Client: My target is a metal-binding protein from Betaproteobacteria, possibly one domain of it: MLKKLIACLLATTALQSALAAQLPEVTVYKDPDCGCCTEWVKHMQESGFKVKQVNTRAMDEERQRFGVPPQLASCHTAKVGGYTVEGHVPASAVKKMLAEKPSVRGLTIPGMPANAPGMGPHIVGTLKVYTLPKAGESSRLYSVE

My starting design is a 63-residue minibinder: SFLEDAKKVYKIVKRLSKKNGLSKKDFLYIAGAVFSVANDLDDPSEKNIKRFFKIYLEWIKKR

Computed backbone of the complex, before any changes:
């Protein structure tokens, strides 16, 4: 009885620790008046991320600093786990990236497509997520969410 | 083509919007949204247009 109780306690403690595994904090740079950017923040929070918001009116400078070329740009730029996340990238893709640890600068959804989180309803299998490449590399399709 | 697909989406969404009694504002929003998704998938079939219309109709009703 005591050995089974100890094994159960150890198993539950290990499971609780695994479930409490920490997601890195998301730091989002956005215009203070960007409503869709705020909705994306809410989506990330609801998905288990802590989010730090940095309001700025100099988004072109922030995108340049984080290596986001104009053709891959969106309305906000985030940093998470050493990656850059540009635009309305769904939390599912961010979590996939953090697990796979690809050798890229990050992820992007250029523009503001109508099926991205914070823009409209999720329609499974319709949302293309692209890589933000390292210098000298090309962007490629990363996932379809 | 892009223009032919846009015309197709517009016609189908306009017909469905009238059937559902949508305002002009809601019609234009849904038409743009449905076209955006169908164009990105390169699949502007009437089946997909109708599916996306229903999803966006439900979305605007929740707000």
């Amino acid at each position: 009885m005591l050995k089974k109780l100890i094994a159960c306690l150890l198993a539950t403690t290990a499971l609780q620790s695994a479930l409490a595994a920490q997601l890195p904090e998301v730091t989002v740079y956005k215009d203070p008046d960007c409503g869709c950017c705020t909705e994306w923040v809410k989506h990330m929070q609801e998905s288990g991320f802590k989010v730090k918001q940095v309001n700025t009116r100099a988004m072109d400078e922030e995108r340049q600093r984080f290596g986001v070329p104009p053709q891959l740009a969106s309305c906000h730029t985030a940093k998470v786990g050493g990656y850059t996340v540009e635009g309305h990238v769904p939390a599912s893709a961010v979590k996939k990236m953090l697990a796979e640890k690809p050798s890229v600068r990050g992820l992007t959804i250029p523009g503001m497509p109508a099926n991205a989180p914070g823009m409209g309803p999720h329609i499974v299998g319709t949302l293309k997520v692209y890589t933000l490449p390292k210098a000298g590399e090309s962007s490629r399709l990363y996932s379809v969410e | 083509s892009f223009l032919e697909d846009a015309k197709k989406v517009y016609k189908i969404v306009k017909r469905l919007s009238k059937k559902n009694g949508l305002s002009k504002k809601d019609f234009l929003y849904i038409a743009g949204a449905v076209f955006s998704v169908a164009n990105d998938l390169d699949d502007p079939s009437e089946k997909n247009i109708k599916r996306f219309f229903k999803i966006y109709l439900e979305w605007i009703k929740k707000r």

Where do they meet?

Consultant: Every structure and binding outcome here is computed, not measured. The site is a stretch of target loop from Pro113 to Thr126, plus Lys128 on a strand. All residues numbered above 100 are the target's.

On the binder's second helix, Val37 rests against Asn115, Ile123 and Thr126, Leu41 touches Thr126, and the backbone of Asp40 hydrogen-bonds to Lys128. On the third helix, Phe52 meets Ile123, Ile55 and Tyr56 lie against Pro121 and Ile123, and Trp59 covers Gly120 and Pro121. Tyr56 also reaches Ala114 and Asn115.

Client: Does Leu28 to Phe strengthen predicted binding?

Consultant: No, predicted binding gets weaker, so the starting design remains the incumbent, our best so far. Leu28, on the second helix, has no lasting contact with the target, and the variant has no reliable bound arrangement. The contacts do not explain this loss.

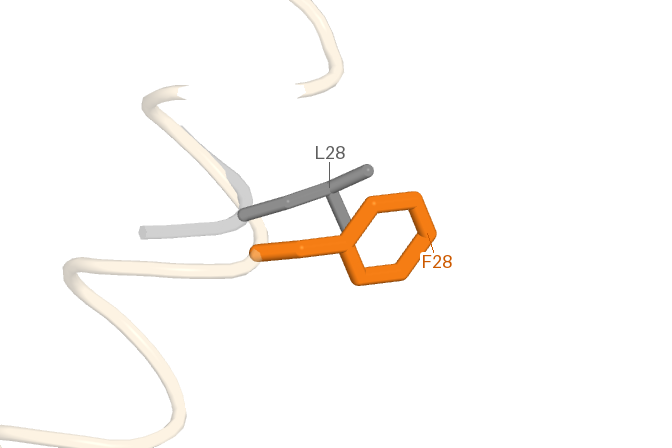
Leu28 to Phe is shown with the old side chain gray and the new one orange; target residues, blue in other close-ups, are too distant to appear. These views use one predicted model apiece and draw its polar contacts as dashes; only those that persist from model to model count as bonds in the text.

Client: If we change Trp59 to Leu, do we lose predicted affinity?

Consultant: Yes, predicted affinity falls. Tryptophan lies across the target's Gly120 and Pro121, whereas the leucine variant cannot be placed with confidence. Glycine leaves its backbone exposed and proline offers a ring, a surface that probably suits a flat aromatic better than a small branched chain.

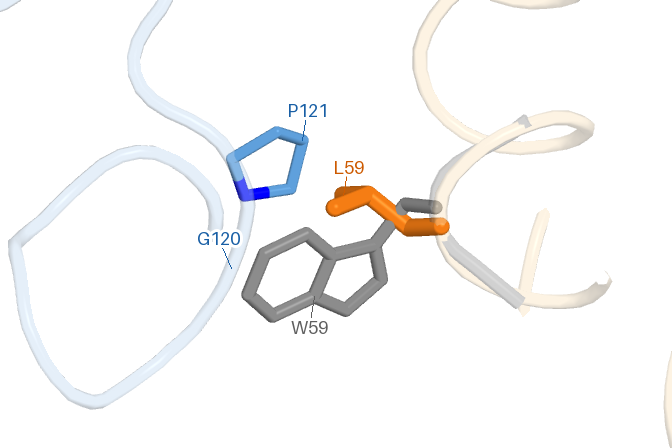
Trp59 to Leu is overlaid on the earlier design's pose, beside target Gly120 and Pro121.

Client: True or false: Ser36 to Ile strengthens modelled binding.

Consultant: False; modelled binding gets weaker. Ser36, on the second helix, only grazes the target's Pro113 and Ala114, and with isoleucine the docking is uncertain. A branched, nonpolar group may fit poorly beside that loop's backbone.

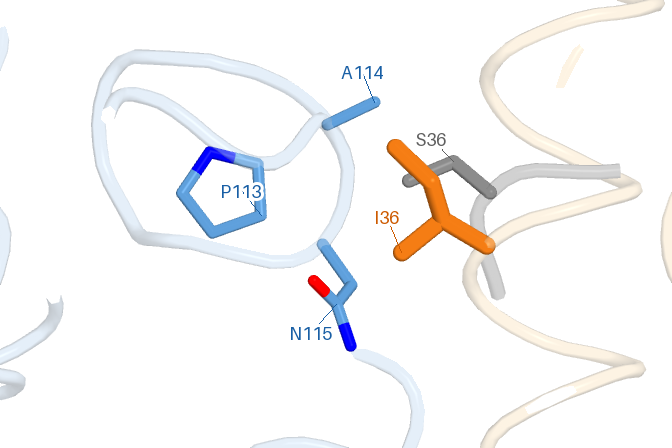
Ser36 to Ile appears with target Pro113, Ala114 and Asn115.

Client: Would one expect the Arg51 to Tyr variant to bind less well than the incumbent?

Consultant: Yes, weaker binding is expected. Arg51, on the third helix, just brushes the target's Ile123. The tyrosine variant gives no dependable complex, so the cause is unclear, though losing a flexible, charged side chain could matter.

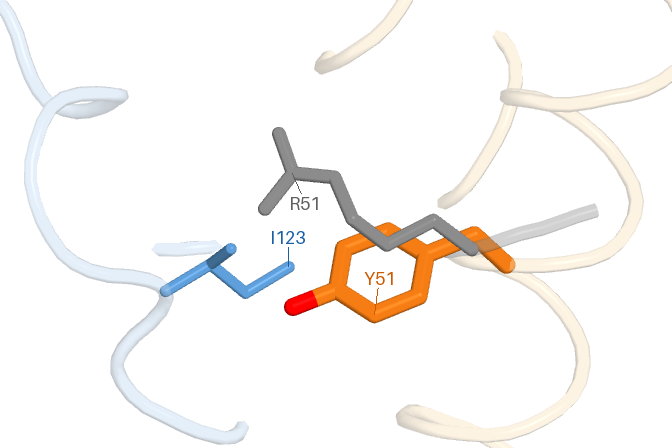
Arg51 to Tyr appears with target Ile123.

Client: Is the Tyr56 to Phe variant predicted to bind less or more avidly than the incumbent?

Consultant: More avidly, by prediction, and it becomes the incumbent. The ring keeps its contacts with the target's Ala114, Pro121 and Ile123, while the hydrogen bonds to the backbone of Ala114 and Asn115 disappear with the hydroxyl. Burying a hydroxyl means stripping away its water, and those bonds may not repay the cost.

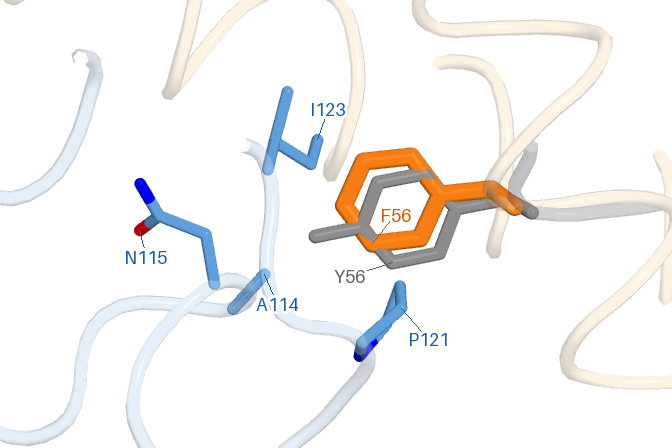
Tyr56 to Phe sits among target Ala114, Asn115, Pro121 and Ile123.

Client: Does Asp40 to Glu strengthen computed binding?

Consultant: No, computed binding weakens. The backbone hydrogen bond to the target's Lys128 survives, and the longer side chain now also leans on that lysine. An added contact need not be a gain, and nothing in these contacts accounts for the decline.

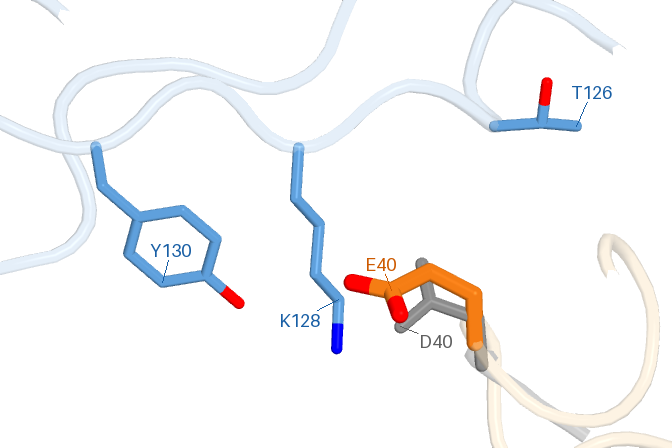
Asp40 to Glu appears with target Thr126, Lys128 and Tyr130.

Client: If we change Trp59 to Ile, do we lose modelled affinity?

Consultant: Yes, modelled affinity falls sharply. The ring over the target's Gly120 and Pro121 is gone, and no convincing binding mode emerges. Like leucine, isoleucine probably lacks the breadth to cover this patch.

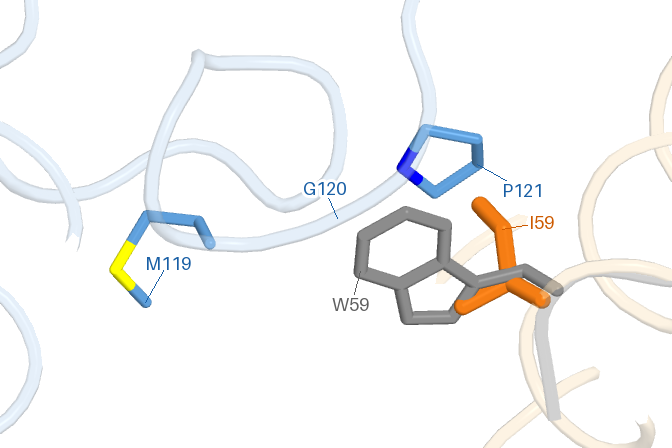
Trp59 to Ile is overlaid on the earlier design's pose, beside target Met119, Gly120 and Pro121.

Client: True or false: Ile55 to Tyr strengthens predicted binding.

Consultant: True, predicted binding improves, and Tyr55 joins Phe56 in the incumbent. Isoleucine touches the target's Pro121 and Ile123; tyrosine keeps both and also reaches His122. A longer side chain with a polar tip may suit this part of the loop.

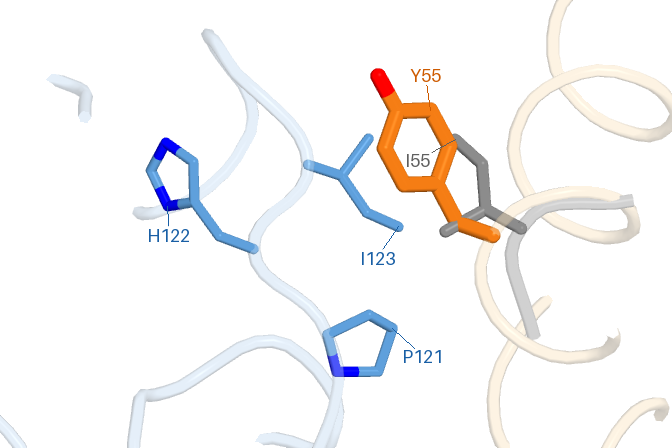
Ile55 to Tyr appears with target Pro121, His122 and Ile123.

Client: Would one expect the Ala33 to Arg variant to bind less well than the incumbent?

Consultant: Yes, much weaker binding is expected. Ala33, on the second helix, scarcely reaches the target's Ala114. Arginine presses against it and hydrogen-bonds to the backbone of Met119. Accommodating a large, charged group here plausibly costs more than those contacts return.

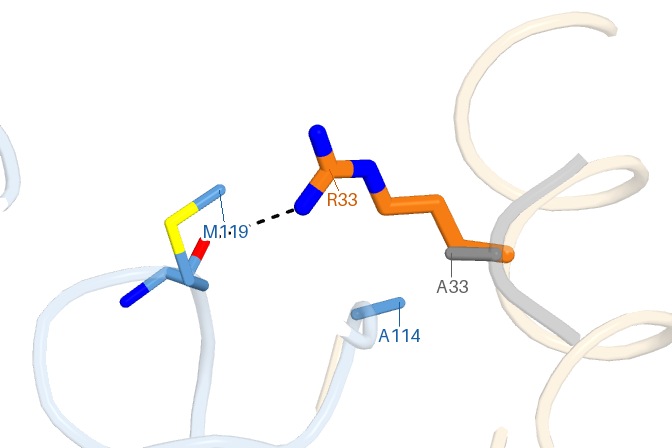
Ala33 to Arg appears with target Ala114 and Met119.

Client: Is the Leu41 to Pro variant modelled as binding less or more avidly?

Consultant: Far less avidly, as modelled. Leucine rests on the target's Thr126, while the proline variant has no trustworthy placement. Proline lacks the amide hydrogen used in helical hydrogen bonds, so it may distort the second helix as well as remove that contact.

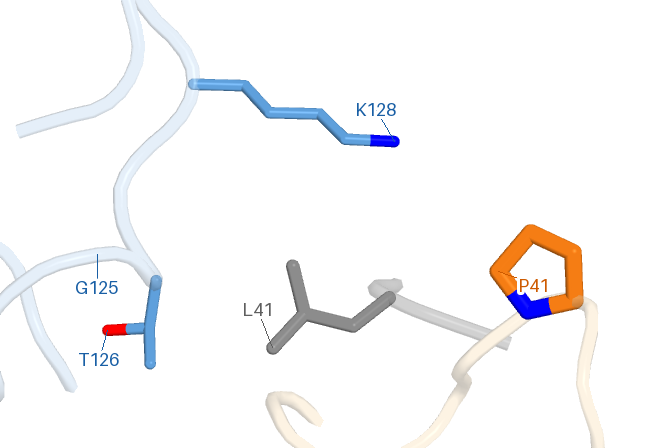
Leu41 to Pro is overlaid on the earlier design's pose, beside target Gly125, Thr126 and Lys128.

Client: Does Asp40 to Phe strengthen predicted binding?

Consultant: No, predicted binding gets much weaker. With aspartate, the backbone bonds to the target's Lys128; with phenylalanine, the whole arrangement is in doubt. Since glutamate also loses ground despite keeping the charge, a short side chain may matter here.

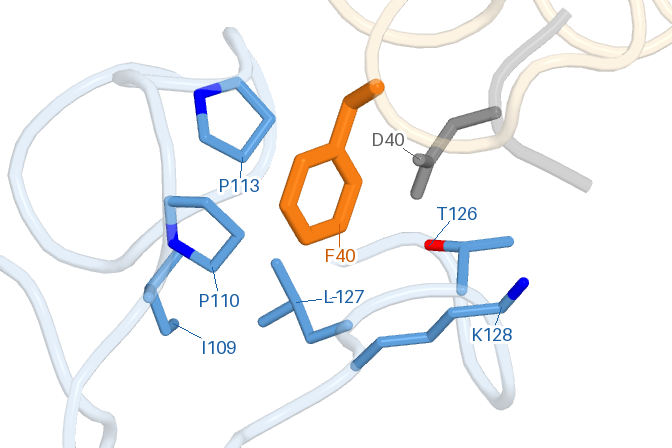
Asp40 to Phe appears with target residues including Pro113, Thr126, Leu127 and Lys128.

Client: If we change Leu41 to His, do we lose computed affinity?

Consultant: Yes, computed affinity drops steeply. Histidine still touches the target's Thr126 and adds a hydrogen bond to its backbone, so the contacts alone do not explain it. Taken with proline, this suggests a preference for a nonpolar residue that sits comfortably in a helix.

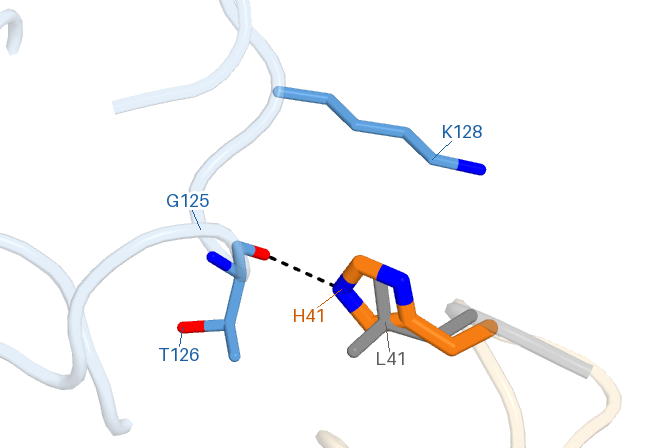
Leu41 to His appears with target Gly125, Thr126 and Lys128.

Client: True or false: Ala33 to Lys strengthens modelled binding.

Consultant: False; modelled binding gets far weaker. A glancing contact with the target's Ala114 becomes a firm one, as with arginine. Again, crowding or poorly accommodated charge is a likely cause.

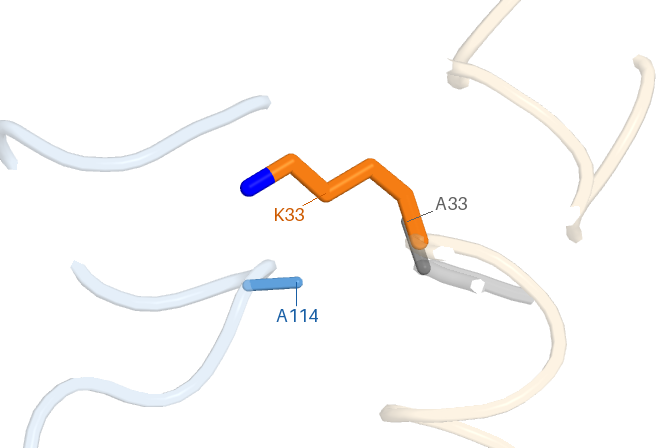
Ala33 to Lys appears with target Ala114.

Client: Would one expect the Trp59 to Tyr variant to bind less well than the incumbent?

Consultant: Yes, weaker binding is expected. Tyrosine stays on the target's Gly120 and Pro121 and gains a hydrogen bond to the backbone of Met119. An aromatic ring seems to preserve the arrangement, but the new bond apparently cannot replace tryptophan's wider face.

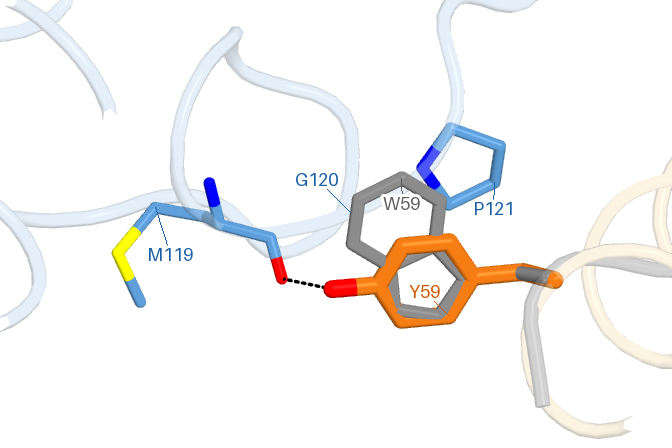
Trp59 to Tyr appears with target Met119, Gly120 and Pro121.

Client: Is the Tyr55 to Lys variant predicted to bind less or more avidly?

Consultant: About equally avidly, by prediction, so the incumbent keeps Tyr55. Lysine loses the target's His122 but retains Pro121 and Ile123. Its long hydrocarbon stem may stand in for the ring, and the His122 contact looks dispensable.

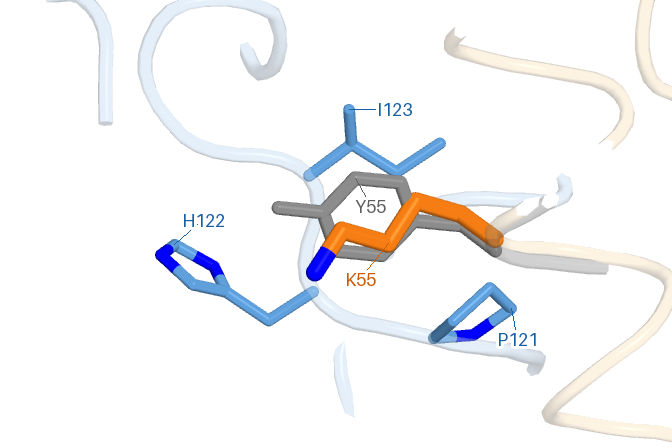
Tyr55 to Lys appears with target Pro121, His122 and Ile123.

Client: Does Ala33 to Trp strengthen computed binding?

Consultant: No, computed binding is much weaker. Alanine just skims the target's Ala114, and the tryptophan variant finds no credible fit. Because this uncharged residue fares badly alongside arginine and lysine, bulk is the likeliest shared problem.

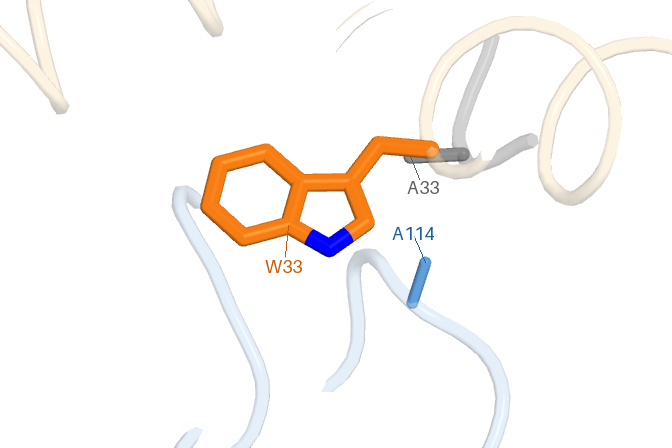
Ala33 to Trp appears with target Ala114.

Client: If we change Tyr55 to Leu, do we lose predicted affinity?

Consultant: Yes, predicted affinity falls a long way. Leucine keeps the target's Pro121 and Ile123 and loses His122, just as lysine does, so that loss cannot be the whole explanation. Tyrosine and lysine share length and a polar end, which may be what leucine and isoleucine lack.

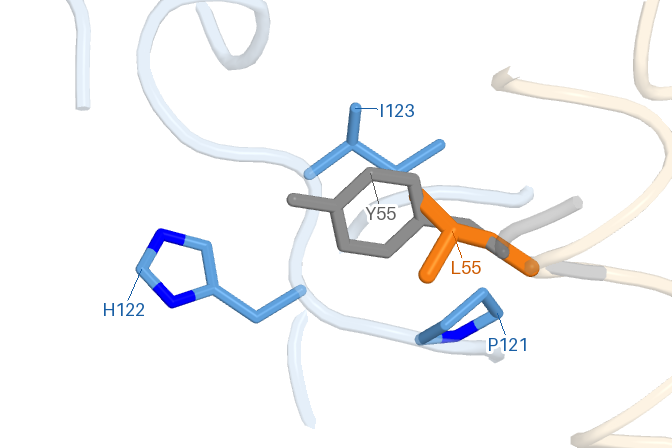
Tyr55 to Leu appears with target Pro121, His122 and Ile123.

Client: True or false: Ser36 to Glu strengthens modelled binding.

Consultant: True, modelled binding improves, and the mutation is carried forward. In the outgoing incumbent, Ser36 makes no consistent contact with the target. Glutamate lies along the target's Pro113 and hydrogen-bonds to the backbone of Ala114. It probably supplies both the reach that serine lacks and the hydrogen-bond acceptor that isoleucine lacks.

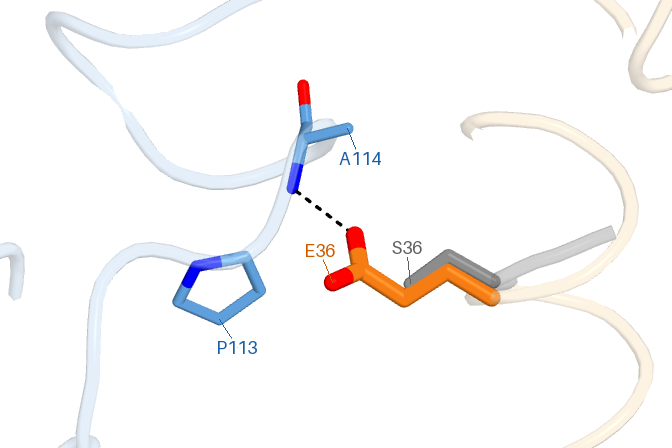
Ser36 to Glu appears with target Pro113 and Ala114.

Client: Would one expect the Trp59 to Ser variant to bind less well than the incumbent?

Consultant: Yes, far weaker binding is expected, so Trp59 stays. Without its ring over the target's Gly120 and Pro121, the binder's position becomes uncertain. Serine presumably offers too little surface to cover them.

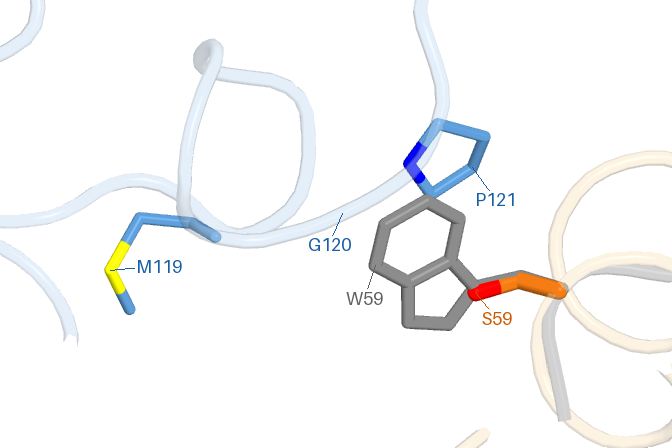
Trp59 to Ser is overlaid on the earlier design's pose, beside target Met119, Gly120 and Pro121.

Client: Which design comes out best overall?

Consultant: The one combining Tyr56 to Phe, Ile55 to Tyr and Ser36 to Glu: SFLEDAKKVYKIVKRLSKKNGLSKKDFLYIAGAVFEVANDLDDPSEKNIKRFFKYFLEWIKKR

It is predicted to bind far better than the starting design, and its interface is modelled with confidence.

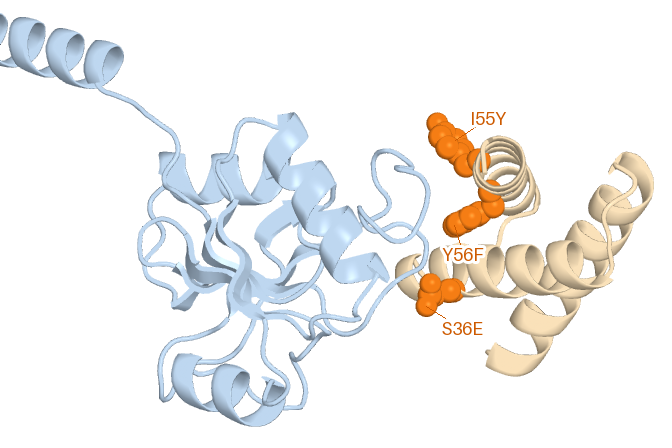
The whole final complex shows the target in pale blue and the binder in pale orange, with side chains that differ from the start as orange spheres.

Client: So what does this target want from a binder?

Consultant: The predictions favor an aromatic face on the binder's third helix, set against the target loop around Pro121 and Ile123. Trp59 covers Gly120 and Pro121 and outperforms every smaller replacement tried. Position 56 does better with a plain phenyl ring than with tyrosine. Position 55 favors a long side chain with a polar end, either tyrosine or lysine. In the final complex, Phe52 also touches the target's Ile123 and Thr126, though no variant tests it, and Arg51 hydrogen-bonds to the backbone of Val124.

On the second helix, they favor glutamate at 36 to reach the target's Pro113 and Ala114, the short aspartate at 40 beside Lys128, and nonpolar leucine at 41 against Thr126. Val37, also untested, rests on Asn115 and Thr126.

They argue against bulk at binder position 33, larger residues at 40, proline or histidine at 41, and branched nonpolar side chains at 36, 55 or 59, as well as phenylalanine at 28 and tyrosine at 51. They also caution against chasing hydrogen bonds, since several variants gain one and lose predicted affinity. Side-chain size and shape appear to come first here.